# An antibody Fv against a bacterial phosphoglycerate mutase

The target was a bacterial phosphoglycerate mutase protein.

Target sequence: MFALYITHPQVRIDPTVPVPEWGLSEIGAARAQLAATRDWAGKLGLIVSSAERKAIETAEALATASGAAVEIIEATHENDRSATGFLAPPEFEKAADWFFAHPHESFKGWERAIDAQTRIVSEVEAVLSRHDPRAPIAFVGHGGVGTLLKCHLEGKPIARQGDQPAGGGNLFVFDLAKRVISCDWTPMENWQGWA

Starting Fv, with each chain numbered sequentially: VH: QVQLQQPGAELVKPGASVKLSCKASGYISPNYVIHWVKQRPGRGLEWIGRIAPAIDLTKYNEKFKSKATLTVDKPSSTAYMQLSSLTSEDSAVYYCARALFSGGRIYLYWGQGTTLTVSS VL: QAVVTQESALTTSPGETVTLTCRSSTGAITGSNNANWVQEKPDHLFTGLIGGTSNRLPGVPARFSGSLIGDKAALTITGAQTEDEAIYFCALRINNLRVFGGGTKLTVL

Predicted complex (target, then binder):
């Protein structure tokens, strides 16, 4: 059986509210709903989400297909970037490049990439240790920690080279038993499912 | 308080069809799902199916595929279940229930049920 | 074809702990079965109690708890009260379908 790691799609950016309270944009919601129409979505046995609104909304859309429960695990949150607050896209991209390039150092008070990787790997493995391996499982979360998890599963150093395409709403797939990636980042609404 | 309104009773003749309503009051999330459940005295509960209106996705219990048709009127926030070719076996109380997926809490809100009597 | 089995009736007294069980004909119940517990009181009053095996719904008293015990789902009422006299249904997700048990009539004397 397989596990999926799915990033939330496009969000409605609202500087007047905290980032964790940002929901999906109309485009993001439509992509999540389209993914929920896929045959694989109907087969999910459990969906795990971070506590952020955008991840929960993505997970709930997928849950309409299978009727699977959505389990909230706060510790699967994005790397902690609160030290710098909101960064405009060009500044954010430079910060993210640095974050991945210097995994043992903190970018201006950000959580270190190595610490974020240790956290996401530990949380995912804890869930998998208690999960029924006969049922597919989806982890719905964030691009930063998702790429760190992917590096770990591939046995590669932390690097941004394996980061997802722009826009979010992408998934990768790995085998539950072997922990081997079988599908690299793909828009969730375009994935055809496992054989 | 009350989130799902159903008519209290329906009386119909054998062989007819009936369309049971379930009106959601207040705010409707785009990801809501309505479940339909049948209860006969002494027989417990039977799950008929569910509908996710935002993506026009239905799932039926195989036993009810030829009996029930689930639809939604989005402007009025009203879910419908049509039952066809009615017999005395269809006499029951029919409930709608709204799903809440976080924490797996599927049956948080229930309608009060519609008592369907199929009698000649 | 899946059958969900519950005790037909149980009797308890105020203050006692009682455990209702739910069994699947398809095998051991896991978190993927998303066990839910629903209470029916007179005049067809249905109230959700537990979902996701162990998660209490809003407003449900803390004396209600859900768990997996061996191969079964369980609803435990710790310190039963007279108003807990009701019929209790479990519902399981099996092959993307919902299957209800037959219900347990709990009497509190």
């Amino acid at each position: 059986m397989f596990a999926l790691y799915i990033t939330h799609p496009q969000v409605r950016i609202d500087p007047t509210v905290p980032v964790p309270e940002w929901g999906l944009s109309e485009i993001g919601a439509a992509r999540a709903q389209l993914a929920a129409t896929r045959d694989w979505a109907g087969k999910l046995g459990l969906i795990v989400s971070s506590a952020e609104r955008k991840a929960i909304e993505t997970a709930e859309a997928l849950a309409t297909a299978s009727g699977a429960a959505v389990e909230i695990i706060e510790a699967t949150h994005e790397n902690d970037r609160s030290a710098t607050g909101f960064l405009a896209p060009p500044e954010f991209e430079k910060a993210a490049d640095w974050f991945f390039a210097h995994p043992h150092e903190s970018f201006k008070g950000w959580e270190r990439a190595i610490d974020a990787q240790t956290r996401i790997v530990s949380e995912v493995e804890a869930v998998l240790s208690r999960h029924d391996p006969r049922a597919p499982i989806a982890f719905v979360g964030h691009g930063g920690v998702g790429t760190l998890l992917k590096c770990h599963l591939e046995g590669k150093p932390i690097a941004r080279q394996g980061d997802q395409p722009a826009g979010g709403g992408n998934l990768f797939v790995f085998d539950l038993a072997k922990r081997v990636i079988s599908c690299d980042w793909t828009p969730m609404e375009n994935w055809q499912g496992w054989a | 308080q009350v989130q799902l309104q159903q008519p209290g009773a329906e009386l119909v003749k054998p062989g007819a069809s009936v369309k049971l309503s379930c009106k959601a009051s207040g705010y409707i999330s785009p990801n809501y799902v309505i479940h339909w459940v049948k209860q006969r005295p002494g027989r417990g509960l039977e799950w008929i199916g569910r509908i996710a209106p935002a993506i026009d996705l239905t799932k039926y219990n195989e036993k009810f595929k030829s009996k029930a048709t689930l639809t939604v009127d989005k402007p009025s926030s009203t879910a419908y279940m049509q039952l066809s070719s009615l017999t005395s076996e269809d006499s029951a109380v029919y409930y709608c229930a709204r799903a809440l997926f976080s924490g797996g809490r599927i049956y948080l809100y229930w309608g009060q049920g519609t008592t369907l009597t199929v009698s000649s | 074809q899946a059958v969900v089995t519950q005790e037909s009736a149980l009797t308890t007294s105020p203050g006692e702990t009682v455990t209702l069980t739910c069994r699947s004909s398809t095998g051991a119940i896991t978190g993927s079965n998303n066990a839910n517990w629903v209470q029916e009181k007179p005049d067809h009053l249905f109230t959700g109690l537990i979902g996701g095996t162990s998660n209490r719904l809003p407003g449900v008293p803390a004396r209600f708890s859900g768990s997996l015990i061996g191969d079964k789902a369980a609803l435990t009422i710790t310190g039963a009260q007279t108003e807990d006299e009701a019929i209790y249904f479990c519902a399981l997700r099996i092959n993307n379908l919902r299957v209800f048990g037959g219900g347990t009539k709990l009497t509190v004397l």

All structures and binding effects here came from computation, not measurement, and may be mistaken.

## The heavy-chain loops and their light-chain neighbours

The first design, heavy-chain R50F/I55T/L57I, sent computed binding sharply down. In these CDR-H2 positions, R50 had hydrogen-bonded to the backbone of target A65, L57 had rested against that alanine, and I55 had covered target Q33, A36 and T37. Phenylalanine cannot donate arginine's bond, and threonine offers less nonpolar surface than isoleucine. Either might have mattered, but the variant had no reliable placement to inspect.

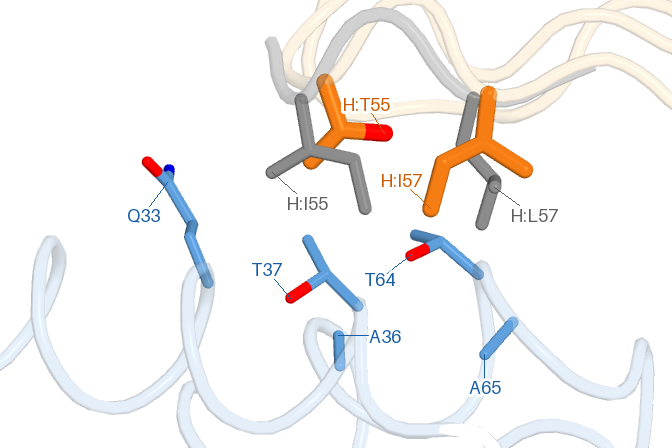
Heavy-chain I55T/L57I overlaid on the earlier pose near target Q33, A36, T37, T64 and A65, with old side chains gray, new ones orange and target residues blue. Dashes in these pictures mark polar contacts in a single prediction; some don't hold up in repeat predictions, and the text doesn't count them.

Heavy-chain N31L/G103S with light-chain R93L also brought a steep fall in computed binding. N31 had touched target E60 and A61, G103 had made a backbone-to-backbone hydrogen bond with target V70, and R93 had bonded to the backbone of target L44 and S66. Leucine could not supply those arginine bonds, though without a dependable pose the loss could not be assigned to one replacement.

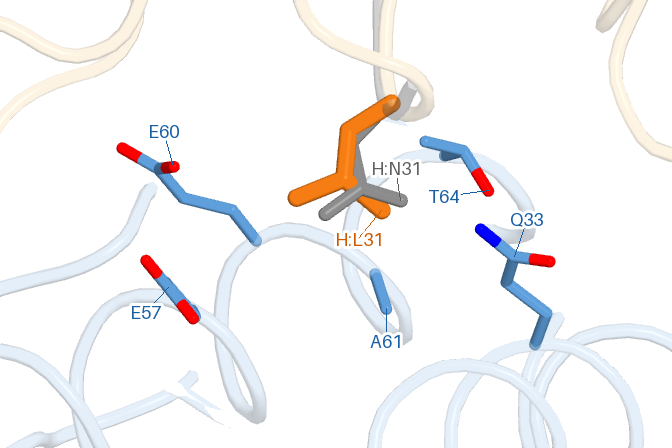
Heavy-chain N31L overlaid on the earlier pose, beside target Q33, E57, E60, A61 and T64.

Computed binding dropped far with heavy-chain L100G and light-chain R98Q. R98 had hydrogen-bonded to the backbone of target G67, while L100 had no consistent target contact and may have supported CDR-H3. The new complex was too uncertain to separate their effects.

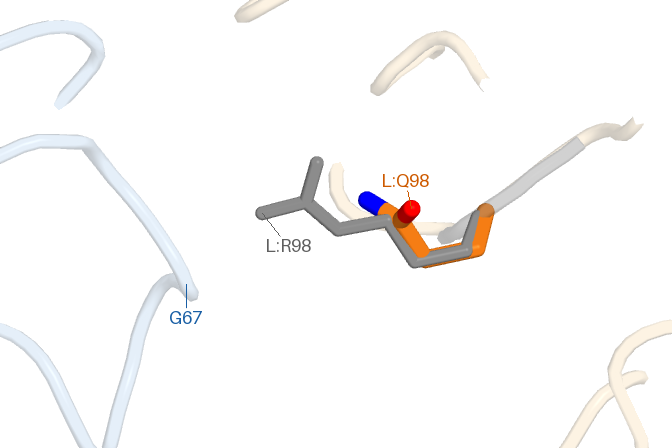
Light-chain R98Q overlaid on the earlier pose, near target G67.

Combining heavy-chain P30S/G104I with light-chain T30H drove computed binding well down. P30 had no regular target contact, G104 had grazed target A69 and V70, and T30 had leaned on target D132. A branched side chain at 104 may have crowded the target's strand, but no trustworthy pose emerged.

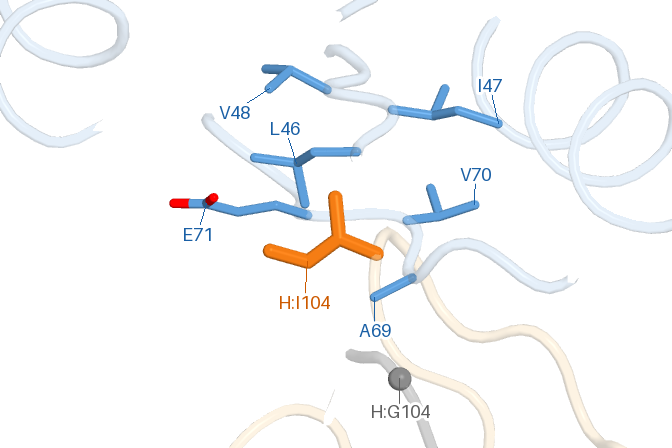
Heavy-chain G104I overlaid on the earlier pose, among target L46, I47, V48, A69, V70 and E71.

With heavy-chain A54G and light-chain L57Q, computed binding again went down greatly. A54 had only brushed target Q33, and light-chain L57 had no lasting target contact. The variant could not be placed reliably, and such sparse contacts did not explain why.

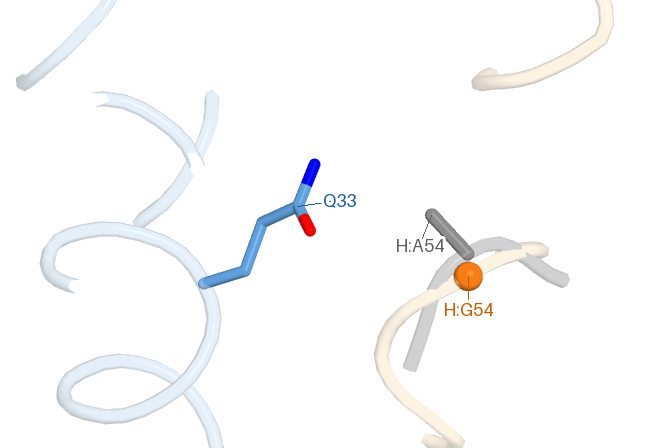
Heavy-chain A54G overlaid on the earlier pose, next to target Q33.

Heavy-chain R50G/G103Q produced a large decline in computed binding. It removed the arginine that had bonded to target A65 and added a side chain where G103 had paired with target V70. No convincing pose resulted. Both positions had now changed twice without benefit, suggesting that their original residues mattered, although neither was tested alone.

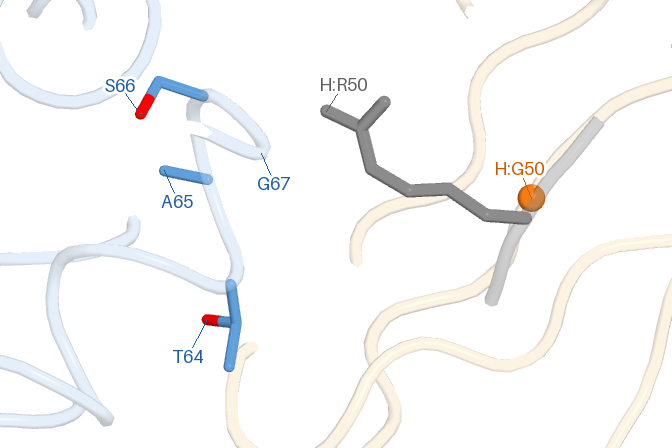
Heavy-chain R50G overlaid on the earlier pose, by target T64, A65, S66 and G67.

Heavy-chain V33L with light-chain S32K lowered computed binding substantially. V33 had sat against target T64, and S32 against target G45. The Fv now adopted a different pose, with L33 skimming target A51 and I72 and K32 skimming target S122. The longer side chains may not have fitted the original site. The starting Fv remained the current lead.

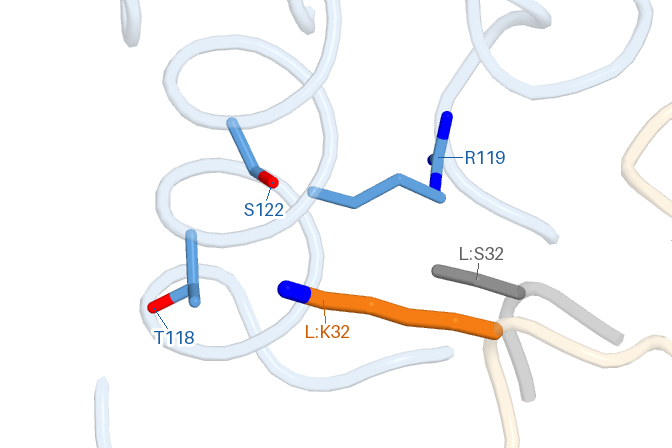
Light-chain S32K near target T118, R119 and S122, with the old binder laid onto the new pose.

## The CDR3 loops and the target's helices

For heavy-chain S102G with light-chain N96Q/R98Q, computed binding went up, and this design became the current lead. S102 had lightly touched target E60, V70 and I72, whereas G102 grazed only E60. Q96 gave up asparagine's hydrogen bonds to the backbone of target G42 and A65, keeping faint contacts with target G42, K43 and S66.

Q98 lost the bond to target G67, but light-chain N34 gained one to that backbone, perhaps compensating. Heavy-chain N31 lost its packing against target E60, and heavy-chain F101 against target A63 and G67, so the contacts did not readily explain the gain. R98Q was evidently tolerable here, which cast suspicion on L100G in the earlier pairing.

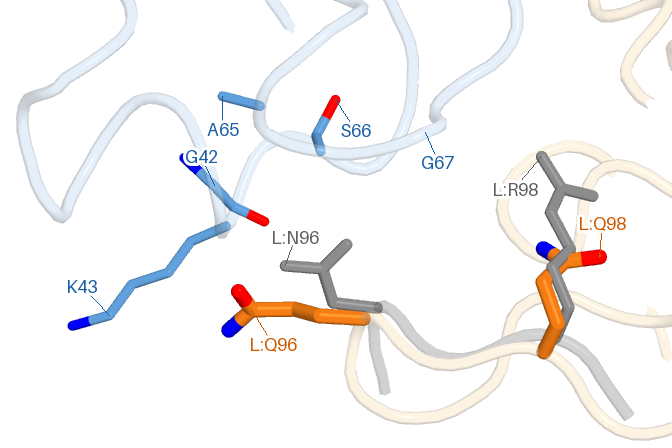
Light-chain N96Q/R98Q with target G42, K43, A65, S66 and G67.

Adding heavy-chain I55V and light-chain G31T to the current lead took computed binding steeply down. I55 had spanned target Q33, A36, T37 and A65, while the shorter valine reached only Q33. At light-chain 31, a glancing contact moved from target G45 to L46. Reduced coverage of the helices was a plausible cause, though the threonine could have contributed.

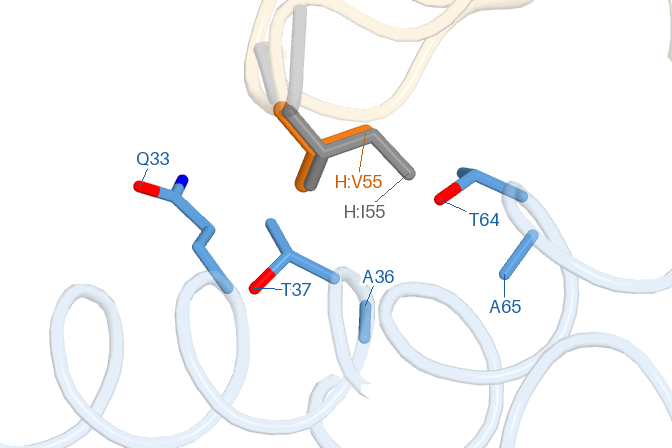
Heavy-chain I55V facing target Q33, A36, T37, T64 and A65.

Computed binding rose with heavy-chain G102V and light-chain Q96S, and both were carried forward in the current lead. Where glycine had merely grazed target E60, valine nestled against target V70 and I72, a natural match of nonpolar side chains. The small, polar S96 replaced glutamine's faint contacts with a hydrogen bond to the backbone of target G42. Either change, or both, could have produced the gain.

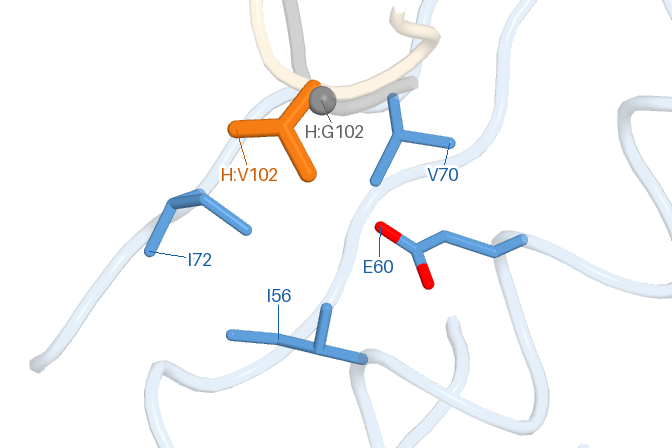
Heavy-chain G102V among target I56, E60, V70 and I72.

## Around target T64 and the base of CDR-H3

Heavy-chain A52F/G104M with light-chain S32Q caused a major drop in computed binding. A52 had lain against target T64, G104 close to target A69 and V70, and S32 against target G45. All three grew, and no credible pose was found. Crowding would fit the earlier enlargements at 104 and 32, though it remained an inference.

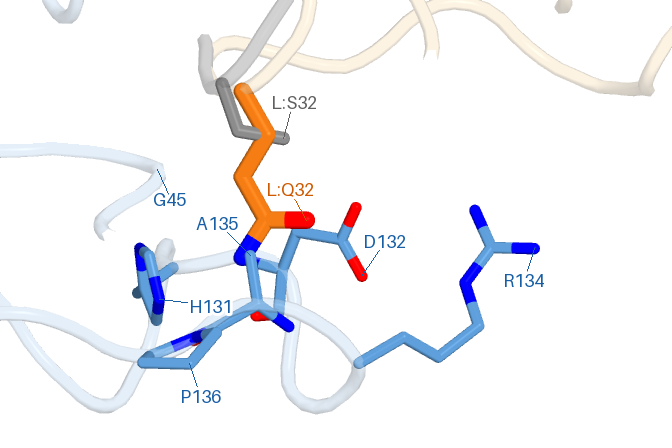
Light-chain S32Q overlaid on the earlier pose, near target G45, H131, D132, R134, A135 and P136.

Heavy-chain V33T alone left computed binding about level and was not kept. Threonine resembles valine in shape, with a hydroxyl in place of one methyl, and its contact with target T64 was lighter. Set beside the leucine design, this suggested that size mattered more here than polarity.

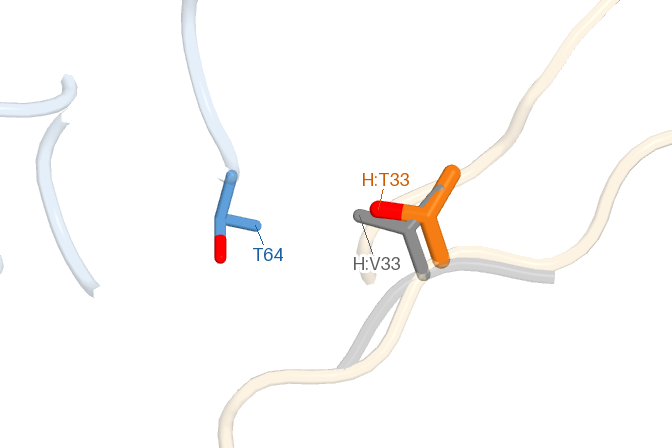
Heavy-chain V33T beside target T64.

After heavy-chain I55L/F101H, computed binding was far lower. Leucine preserved isoleucine's contacts with target Q33, A36, T37, T64 and A65. F101 had packed against target A63, T64, G67 and V70 and paired with the V70 backbone, but histidine lost all of this and lay against target E60. Heavy-chain G104 gained a backbone hydrogen bond to E60, while light-chain S96 lost its bond to target G42. The smaller, more polar ring was the likelier cause.

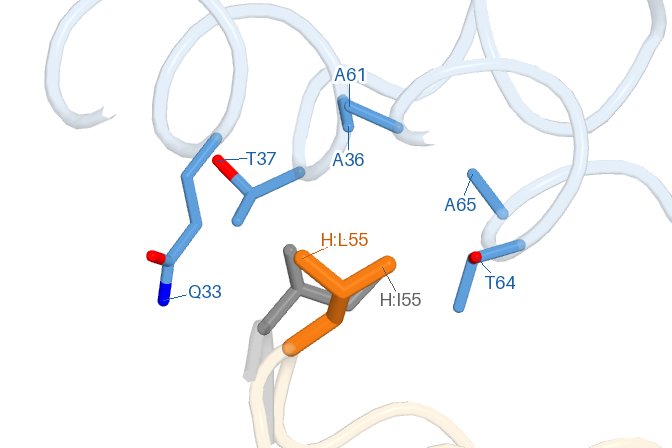
Heavy-chain I55L against target Q33, A36, T37, A61, T64 and A65.

Heavy-chain A99G on its own raised computed binding and was retained. Neither residue made a persistent target contact, so any explanation was indirect. Removing a methyl at the base of CDR-H3 may have let the loop settle more comfortably.

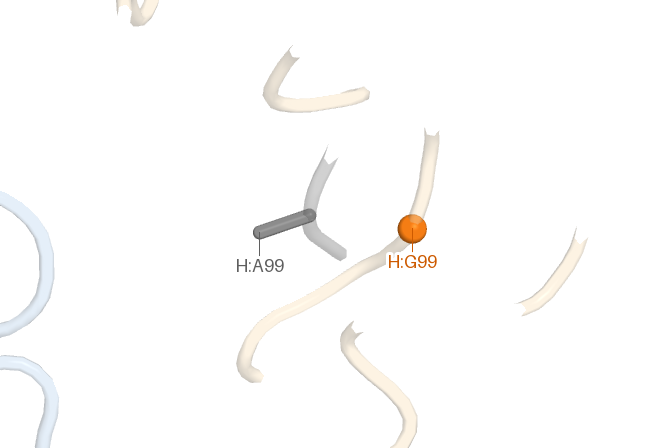
Heavy-chain A99G, with no target residue close enough to be drawn.

## What the target wanted

That design was the best overall, with computed binding far above the start and a confidently predicted interface. It carried heavy-chain A99G/S102V and light-chain N96S/R98Q.

Final sequence: VH: QVQLQQPGAELVKPGASVKLSCKASGYISPNYVIHWVKQRPGRGLEWIGRIAPAIDLTKYNEKFKSKATLTVDKPSSTAYMQLSSLTSEDSAVYYCARGLFVGGRIYLYWGQGTTLTVSS VL: QAVVTQESALTTSPGETVTLTCRSSTGAITGSNNANWVQEKPDHLFTGLIGGTSNRLPGVPARFSGSLIGDKAALTITGAQTEDEAIYFCALRINSLQVFGGGTKLTVL

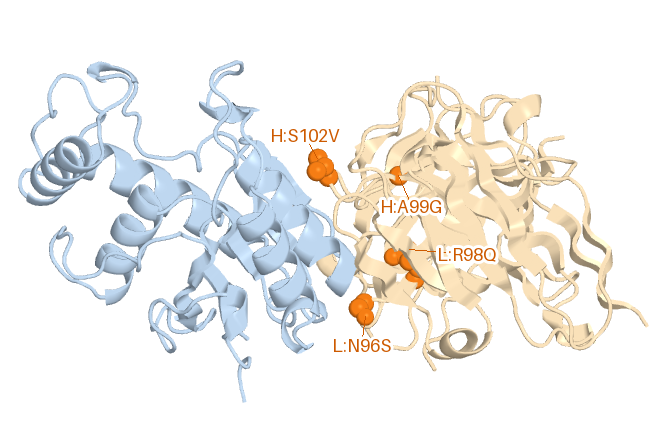
The whole final complex, with the target pale blue, the binder pale orange and the side chains that differ from the start as orange spheres.

The predictions favored a CDR-H3 that paired with the backbone of target V70 through heavy-chain F101 and G103. They favored a nonpolar aromatic ring at 101 against target A63, T64 and G67, valine at 102 against target V70 and I72, and glycine at 99, 103 and 104.

Along the helices, the best model placed small heavy-chain A52 and larger aliphatic I55 and L57 against target T64. Polar residues supplied hydrogen bonds: heavy-chain N31 to target E60, and light-chain T30 to target D132. Two arginines reached the target's backbone, heavy-chain R50 at T64 and A65, and light-chain R93 at L44 and S66. Small light-chain serines at 32 and 96 fitted against target G45 and S66, respectively.

The predictions disfavored designs that replaced those two arginines or F101, shortened heavy-chain I55, or enlarged heavy-chain 33, 52, 103 or 104 or light-chain 32. Those warnings all came from combined replacements, so they were less certain for any single position.